User: The target is a NIPSNAP domain-containing protein from Actinomycetes, possibly just one domain of it, and the binder is a nanobody.

Target sequence: MKEAPEILQLRTYTVRDGLLDEWVERWRSDVVPLRRKWGFEIGGAWVDRERNQFVWLISYKGPGTFEERNAQYWASPERKAAGLDPDDYLLHTEDRTVEQHY

Starting design: EVQLVESGGGVVQPGGSLRLSCAASGFTFSEAKMYWYRQAAGIERELIASISADSSTFYVKSVKGRFTISRDNSENTMYLQMNSLRAEDTGLYYCAKPKGPTTTGGLDNMLLDLYWGQGTLVTVSS

Structure prediction before any mutation:
């Protein structure tokens, strides 16, 4: 498999009212370790309480593409076993591929 | 032509129970994630429970332990068993389903958009 360029995504989630803290707890416990196991790096995570939003950075350097590895993550038995369905917590997601300039 | 029809609402005393039903048609019910929402006067609709196609369930804190969501795929019907009802449970109860596949599989730019039923009224009064 050829090495692909690193992809950096800025993700902004609008969380259902009253579930922001629970989402952060589940994200930290269930998402972070599994994303790292699948070779993703997490560059930070933030909360905007005025907008009830969760913002984070995720990247992948290879081997293979971000898209292929992301599909494998979502298809994994461990991701299903976590019992964390984002549709129970999130109203809207926005994923932006970005370039680091500083 | 997705249709969702709630029933089972009524007037009940505090501490009482009700069972709501949502009859579904126009889609493959056994493959769909389904939701119960409620709306109290002057408040936006709020999610209270969901049930996945594999019957995995989710409840918000205010109803966990008192409400039970379930589904019967052979009857295309979702249920909400509501026990230990309180005055703050009064409201219009809706079943809902996503309009399309959710984007939880890592697709960009998810917006959760729902088909709604007409609602069934639950009144908890002393």
């Amino acid at each position: 498999m050829k090495e692909a360029p690193e992809i950096l995504q800025l993700r902004t989630y609008t969380v259902r009212d009253g579930l922001l803290d629970e989402w952060v707890e589940r994200w930290r416990s269930d998402v972070v370790p599994l994303r790292r196991k699948w070779g993703f790096e997490i560059g930070g995570a933030w909360v905007d309480r005025e907008r009830n939003q969760f913002v984070w950075l995720i990247s992948y350097k290879g081997p293979g593409t971000f898209e292929e590895r992301n599909a494998q993550y979502w298809a994994s038995p461990e991701r299903k076993a976590a019992g964390l369905d984002p549709d129970d917590y999130l109203l809207h997601t926005e994923d932006r591929t970005v370039e680091q300039h500083y | 032509e997705v249709q969702l029809v709630e029933s089972g609402g009524g007037v009940v005393q505090p501490g009482g129970s009700l069972r709501l039903s949502c009859a579904a048609s126009g889609f493959t019910f056994s493959e769909a994630k389904m939701y119960w929402y409620r709306q109290a006067a002057g408040i936006e609709r709020e999610l209270i429970a969901s049930i996945s196609a594999d019957s995995s369930t989710f409840y918000v804190k205010s109803v966990k332990g008192r409400f039970t969501i379930s589904r019967d795929n052979s009857e295309n019907t979702m249920y909400l068993q509501m026990n230990s009802l309180r005055a703050e449970d009064t409201g219009l109860y809706y079943c809902a389903k996503p309009k399309g596949p959710t984007t939880t599989g890592g697709l960009d730019n998810m917006l959760l958009d729902l088909y709604w039923g007409q609602g069934t009224l639950v009144t908890v009064s002393s």

How does this design sit on the target?

Expert: It grips two neighboring patches. With each chain numbered sequentially, not by an antibody scheme, the first centers on target D88. Binder K33 in CDR1 forms salt bridges with target D85 and D88. In CDR2, S50 hydrogen-bonds to D88, while F58 rests against target L19, D88 and Y89. The framework's Y37 and L47 meet target R16.

At the second patch, CDR3 residues M110 and L112 pair their backbones with target T93 and L91. All structures and outcomes here are computational predictions of the interface, not measurements.

User: With that as the baseline, what does Y35R do in the first trial?

Expert: Binder Y35, in CDR1, only grazes target R16, D87 and D88. With arginine, predicted affinity falls, and the nanobody has no reliable placement. A positive charge might seem to suit the aspartates, but the site may prefer tyrosine's shape.

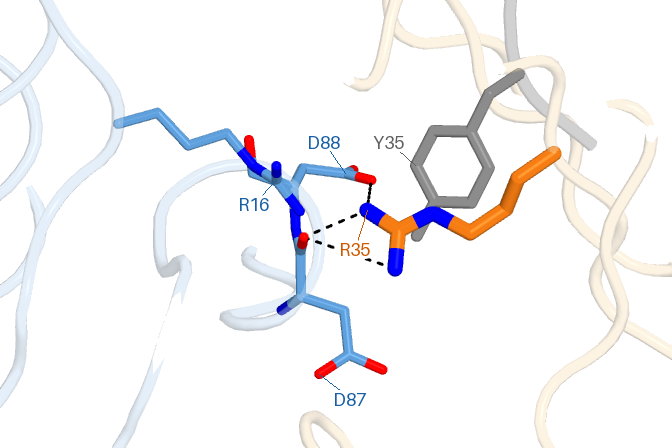
Y35R near target R16, D87 and D88, with the old side chain gray, the new one orange and target residues blue. These views use one predicted model apiece and draw its polar contacts as dashes; some don't hold up in repeat predictions, and the text doesn't count them.

User: What about L111R?

Expert: Binder L111, in CDR3, lies against target H92. The variant scores level with the baseline, so leucine stays. Arginine keeps that packing, and the backbone of binder L107 gains a hydrogen bond to target D95, apparently too little to matter.

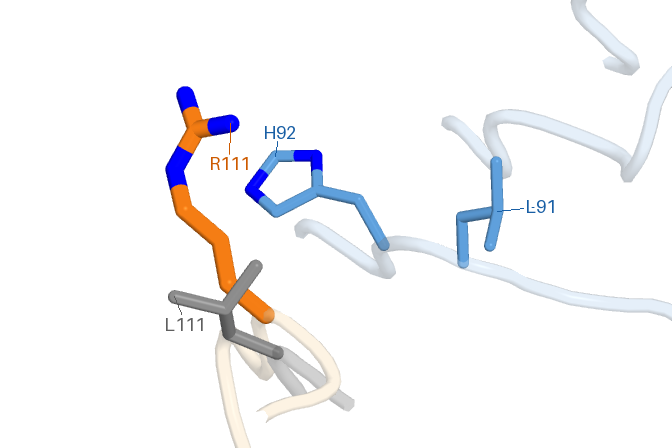
L111R beside target L91 and H92.

User: And S50N?

Expert: Binder S50 hydrogen-bonds to target D88. The modelled interface deteriorates sharply, leaving no trustworthy pose. Asparagine can form hydrogen bonds too, but it is probably too large for serine's place.

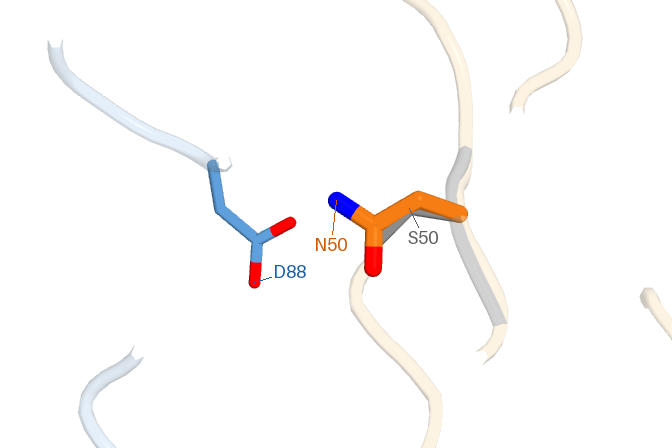
S50N, overlaid on the baseline pose, with target D88.

User: How does N109G fare?

Expert: Binder N109, in CDR3, brushes target T93, E94 and D95. Glycine scores below the baseline and yields no dependable pose. Its flexibility may loosen the loop just where it pairs with the target's strand.

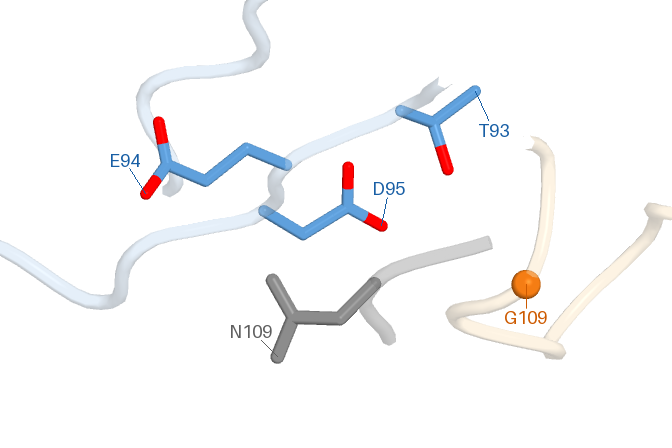
N109G, overlaid on the baseline pose, with target T93, E94 and D95.

User: What happens with D108K?

Expert: Binder D108, also in CDR3, sits near the like charge of target D95. Predicted affinity holds about steady, and the change is not kept. The pose shifts: K108 forms a salt bridge with target D87 and pairs its backbone with target T93, while binder M110 loses its bonds to T93. The gains and losses plausibly cancel.

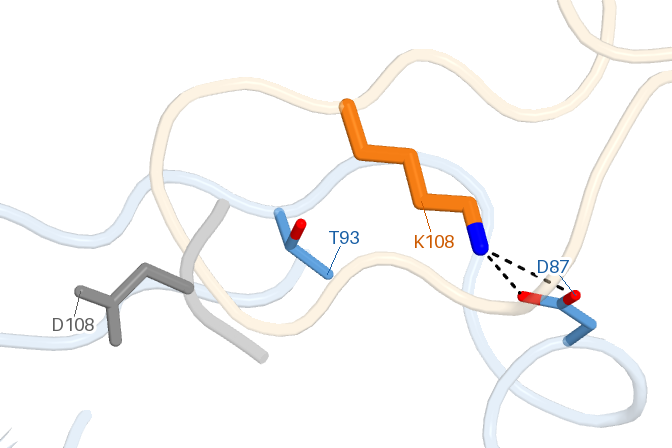
D108K with target D87 and T93, the old binder overlaid on the new pose.

User: And T103Y?

Expert: Binder T103, in CDR3, has no lasting contact with the target. The modelled interface improves, and this variant becomes the baseline. Y103 hydrogen-bonds to target Y13 and D95, packs against both as well as P86, L90 and T93, and bonds to D87 through its backbone.

Elsewhere, binder Y35 gains a hydrogen bond to the backbone of target D87, and the backbones of binder T104 and G106 reach target N70 and D95, though binder T102 loses its bond to D87. The ring likely fills space that threonine leaves empty, with its hydroxyl suiting the polar groups there.

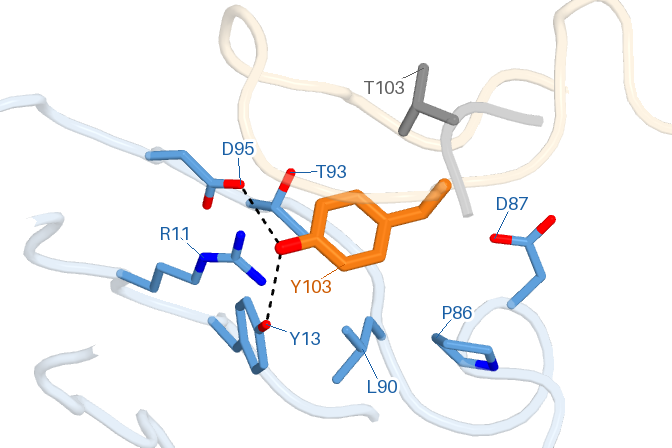
T103Y among target R11, Y13, P86, D87, L90, T93 and D95.

User: What does S50Y do?

Expert: Binder S50 still bonds to target D88. Predicted affinity falls steeply, and no convincing pose emerges. Tyrosine retains a hydroxyl, but on a bulky ring that presumably holds it much too far out.

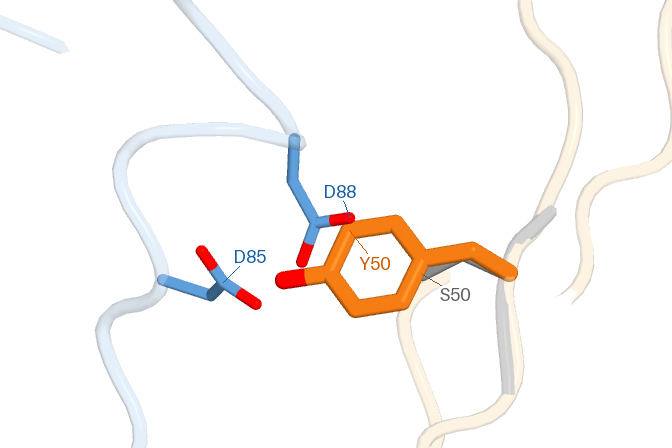
S50Y, overlaid on the baseline pose, with target D85 and D88.

User: How about L107R?

Expert: Binder L107, in CDR3, only skims target D95. The modelled interface is about as good as before, so leucine remains. Arginine makes glancing contact with target E67, and binder K33 adds packing against target D85. This side chain seems too peripheral to count for much.

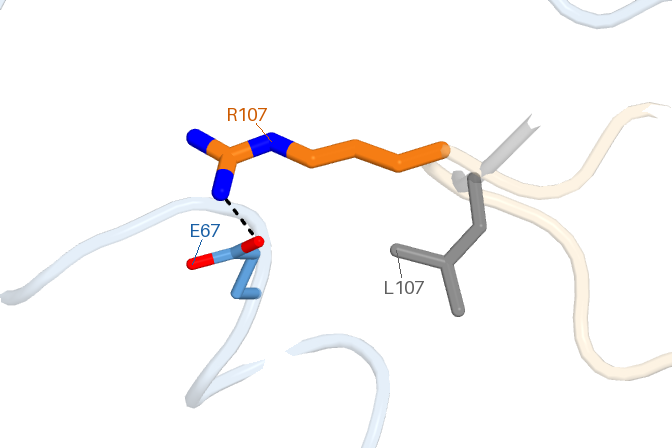
L107R near target E67.

User: What does S50N do on the current baseline?

Expert: It again replaces the serine bonded to target D88, and it scores far below the baseline. The binder cannot be placed with confidence, which suggests that Y103 does not compensate for disturbing this site.

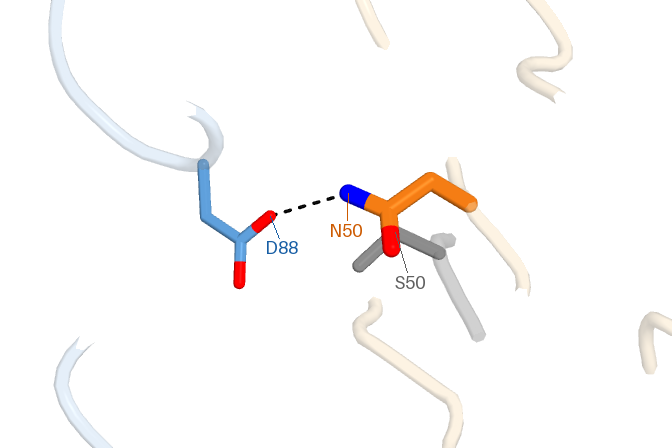
S50N beside target D88.

User: And Y35E?

Expert: Binder Y35 now hydrogen-bonds to the backbone of target D87. Glutamate is expected to reduce affinity. It gives up that bond and brings a negative charge close to target D88, which probably repels it. Binder Y103 also trades packing against target L90 and D95 for W74.

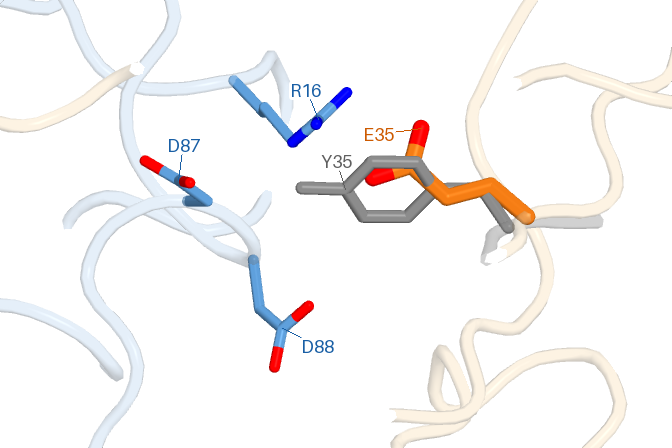
Y35E with target R16, D87 and D88.

User: What about Y35H?

Expert: The same tyrosine, bonded to the backbone of target D87, is replaced. The modelled interface deteriorates. Histidine merely brushes target R16, and binder Y103 loses much of its packing. The smaller ring is likely too short to make tyrosine's bond.

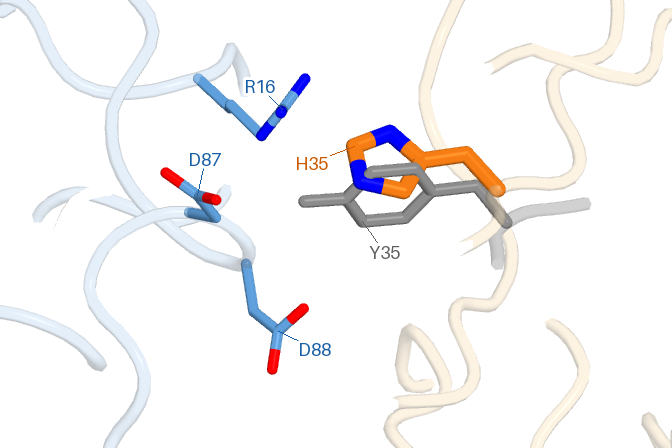
Y35H with target R16, D87 and D88.

User: How does K33L fare?

Expert: Binder K33 forms salt bridges with target D85 and D88. Leucine is expected to reduce affinity greatly, and it gives no reliable pose. A hydrocarbon side chain cannot pair with either carboxylate, so the binder probably loses an anchor.

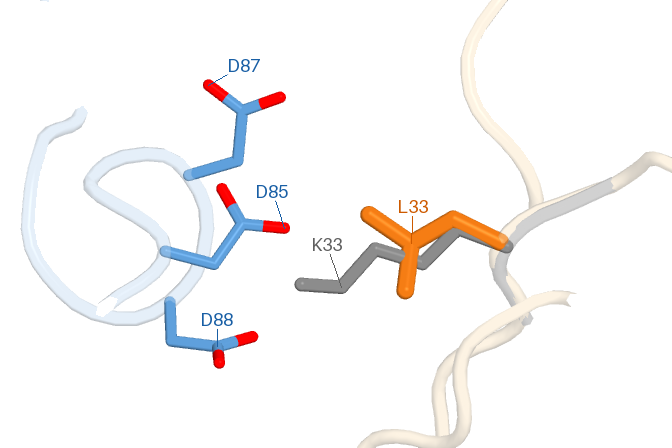
K33L, overlaid on the baseline pose, with target D85, D87 and D88.

User: And Y35K?

Expert: Binder Y35 holds the backbone of target D87 in the baseline. With lysine, predicted affinity falls a long way. K35 does form salt bridges with target D85 and D87, but the pose shifts, binder Y37 loses its bond to target R16, and binder Y103 loses its backbone bond to D87. The new charge pairs seem to come at the cost of a better overall fit.

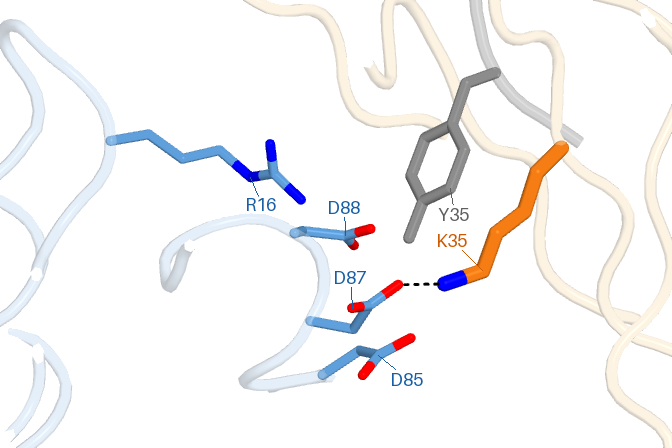
Y35K with target R16, D85, D87 and D88.

User: What does L111R do on the current baseline?

Expert: Binder L111 still rests on target H92. This time predicted affinity rises, and the change joins T103Y in the baseline. Arginine packs against the same histidine, so the differences lie elsewhere. Binder Y103 and the G105 backbone engage target W74, and binder K33 meets target D87, while Y103 loses its contacts with target D95 and its packing against Y13.

These exchanges don't clearly explain the gain. Since the same change is neutral without Y103, its value appears to depend on that tyrosine.

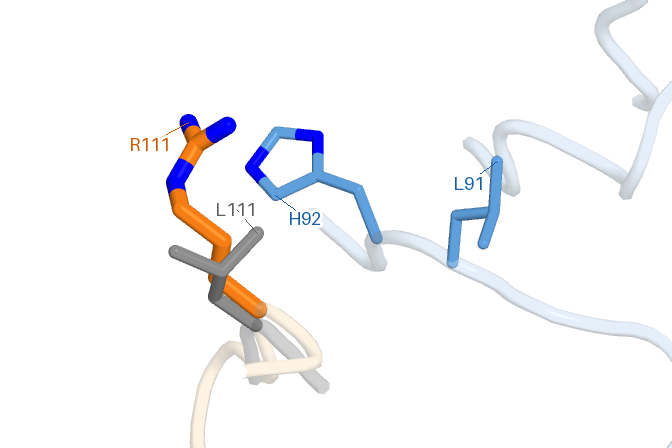
L111R next to target L91 and H92.

User: What happens with M110Y?

Expert: Binder M110, in CDR3, packs against target L90 and L91 and makes backbone hydrogen bonds with T93. Tyrosine scores above the baseline and is carried forward. It keeps the backbone pairing, packs against T93 and hydrogen-bonds to target D87. Binder Y103 also regains its hold on target Y13 and D95 while leaving W74. The likely advantage is a side chain that both packs and donates a hydrogen bond to an aspartate, which methionine cannot do.

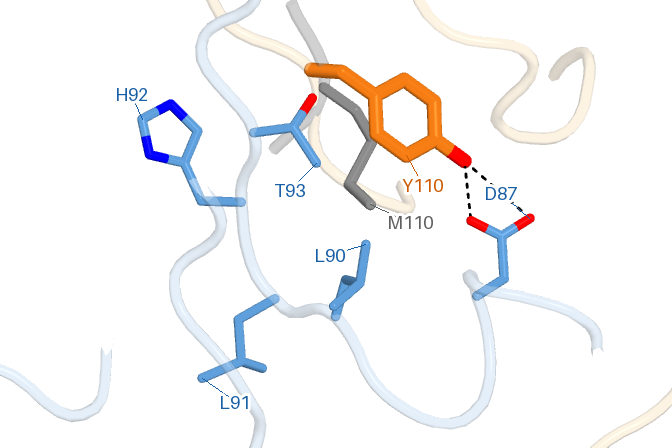
M110Y with target D87, L90, L91, H92 and T93.

User: And S50F?

Expert: Binder S50 remains hydrogen-bonded to target D88. With phenylalanine the modelled interface deteriorates severely, and no credible pose is found. The ring cannot replace that bond and, like asparagine and tyrosine, probably crowds the site.

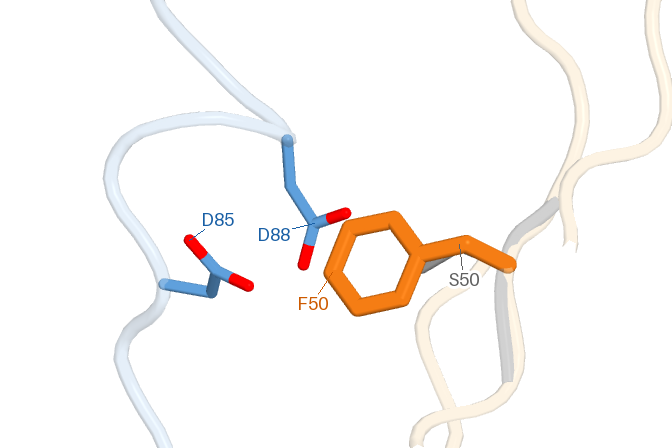
S50F, overlaid on the baseline pose, with target D85 and D88.

User: Which design ranks highest overall?

Expert: The one carrying T103Y, M110Y and L111R. It scores far above the start, although its predicted interface is only moderately confident.

Final design: EVQLVESGGGVVQPGGSLRLSCAASGFTFSEAKMYWYRQAAGIERELIASISADSSTFYVKSVKGRFTISRDNSENTMYLQMNSLRAEDTGLYYCAKPKGPTYTGGLDNYRLDLYWGQGTLVTVSS

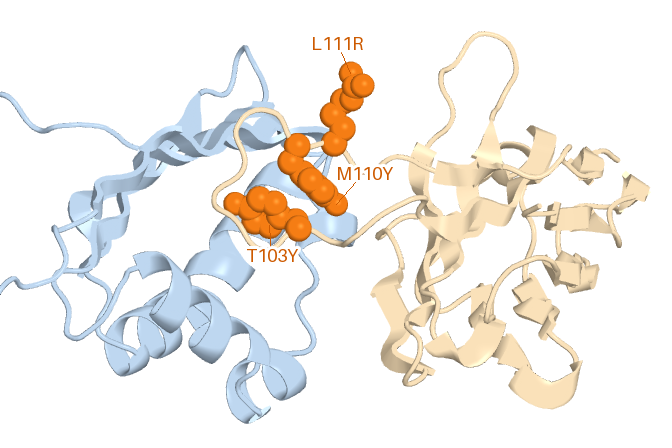
The whole final complex, with the target pale blue, the binder pale orange and side chains that differ from the start as orange spheres.

User: What does this target want from a binder?

Expert: Around the target's acidic D85, D87 and D88, the predictions favor a positive lysine at binder position 33, a small hydrogen-bonding serine at 50 and tyrosine at 35. Binder Y37, L47 and F58 support this patch, though no trial varies them.

In CDR3, they favor tyrosines that both pack and hydrogen-bond: Y103 toward target Y13 and D95, and Y110 toward target D87, with its backbone paired to target T93. Arginine at binder position 111 is expected to enhance affinity once Y103 is present, while positive charges at 107 and 108 make little difference.

The predictions argue against enlarging binder S50, removing the charge of K33, putting glycine at 109, or replacing Y35 with histidine or a charged residue, even one that makes new salt bridges.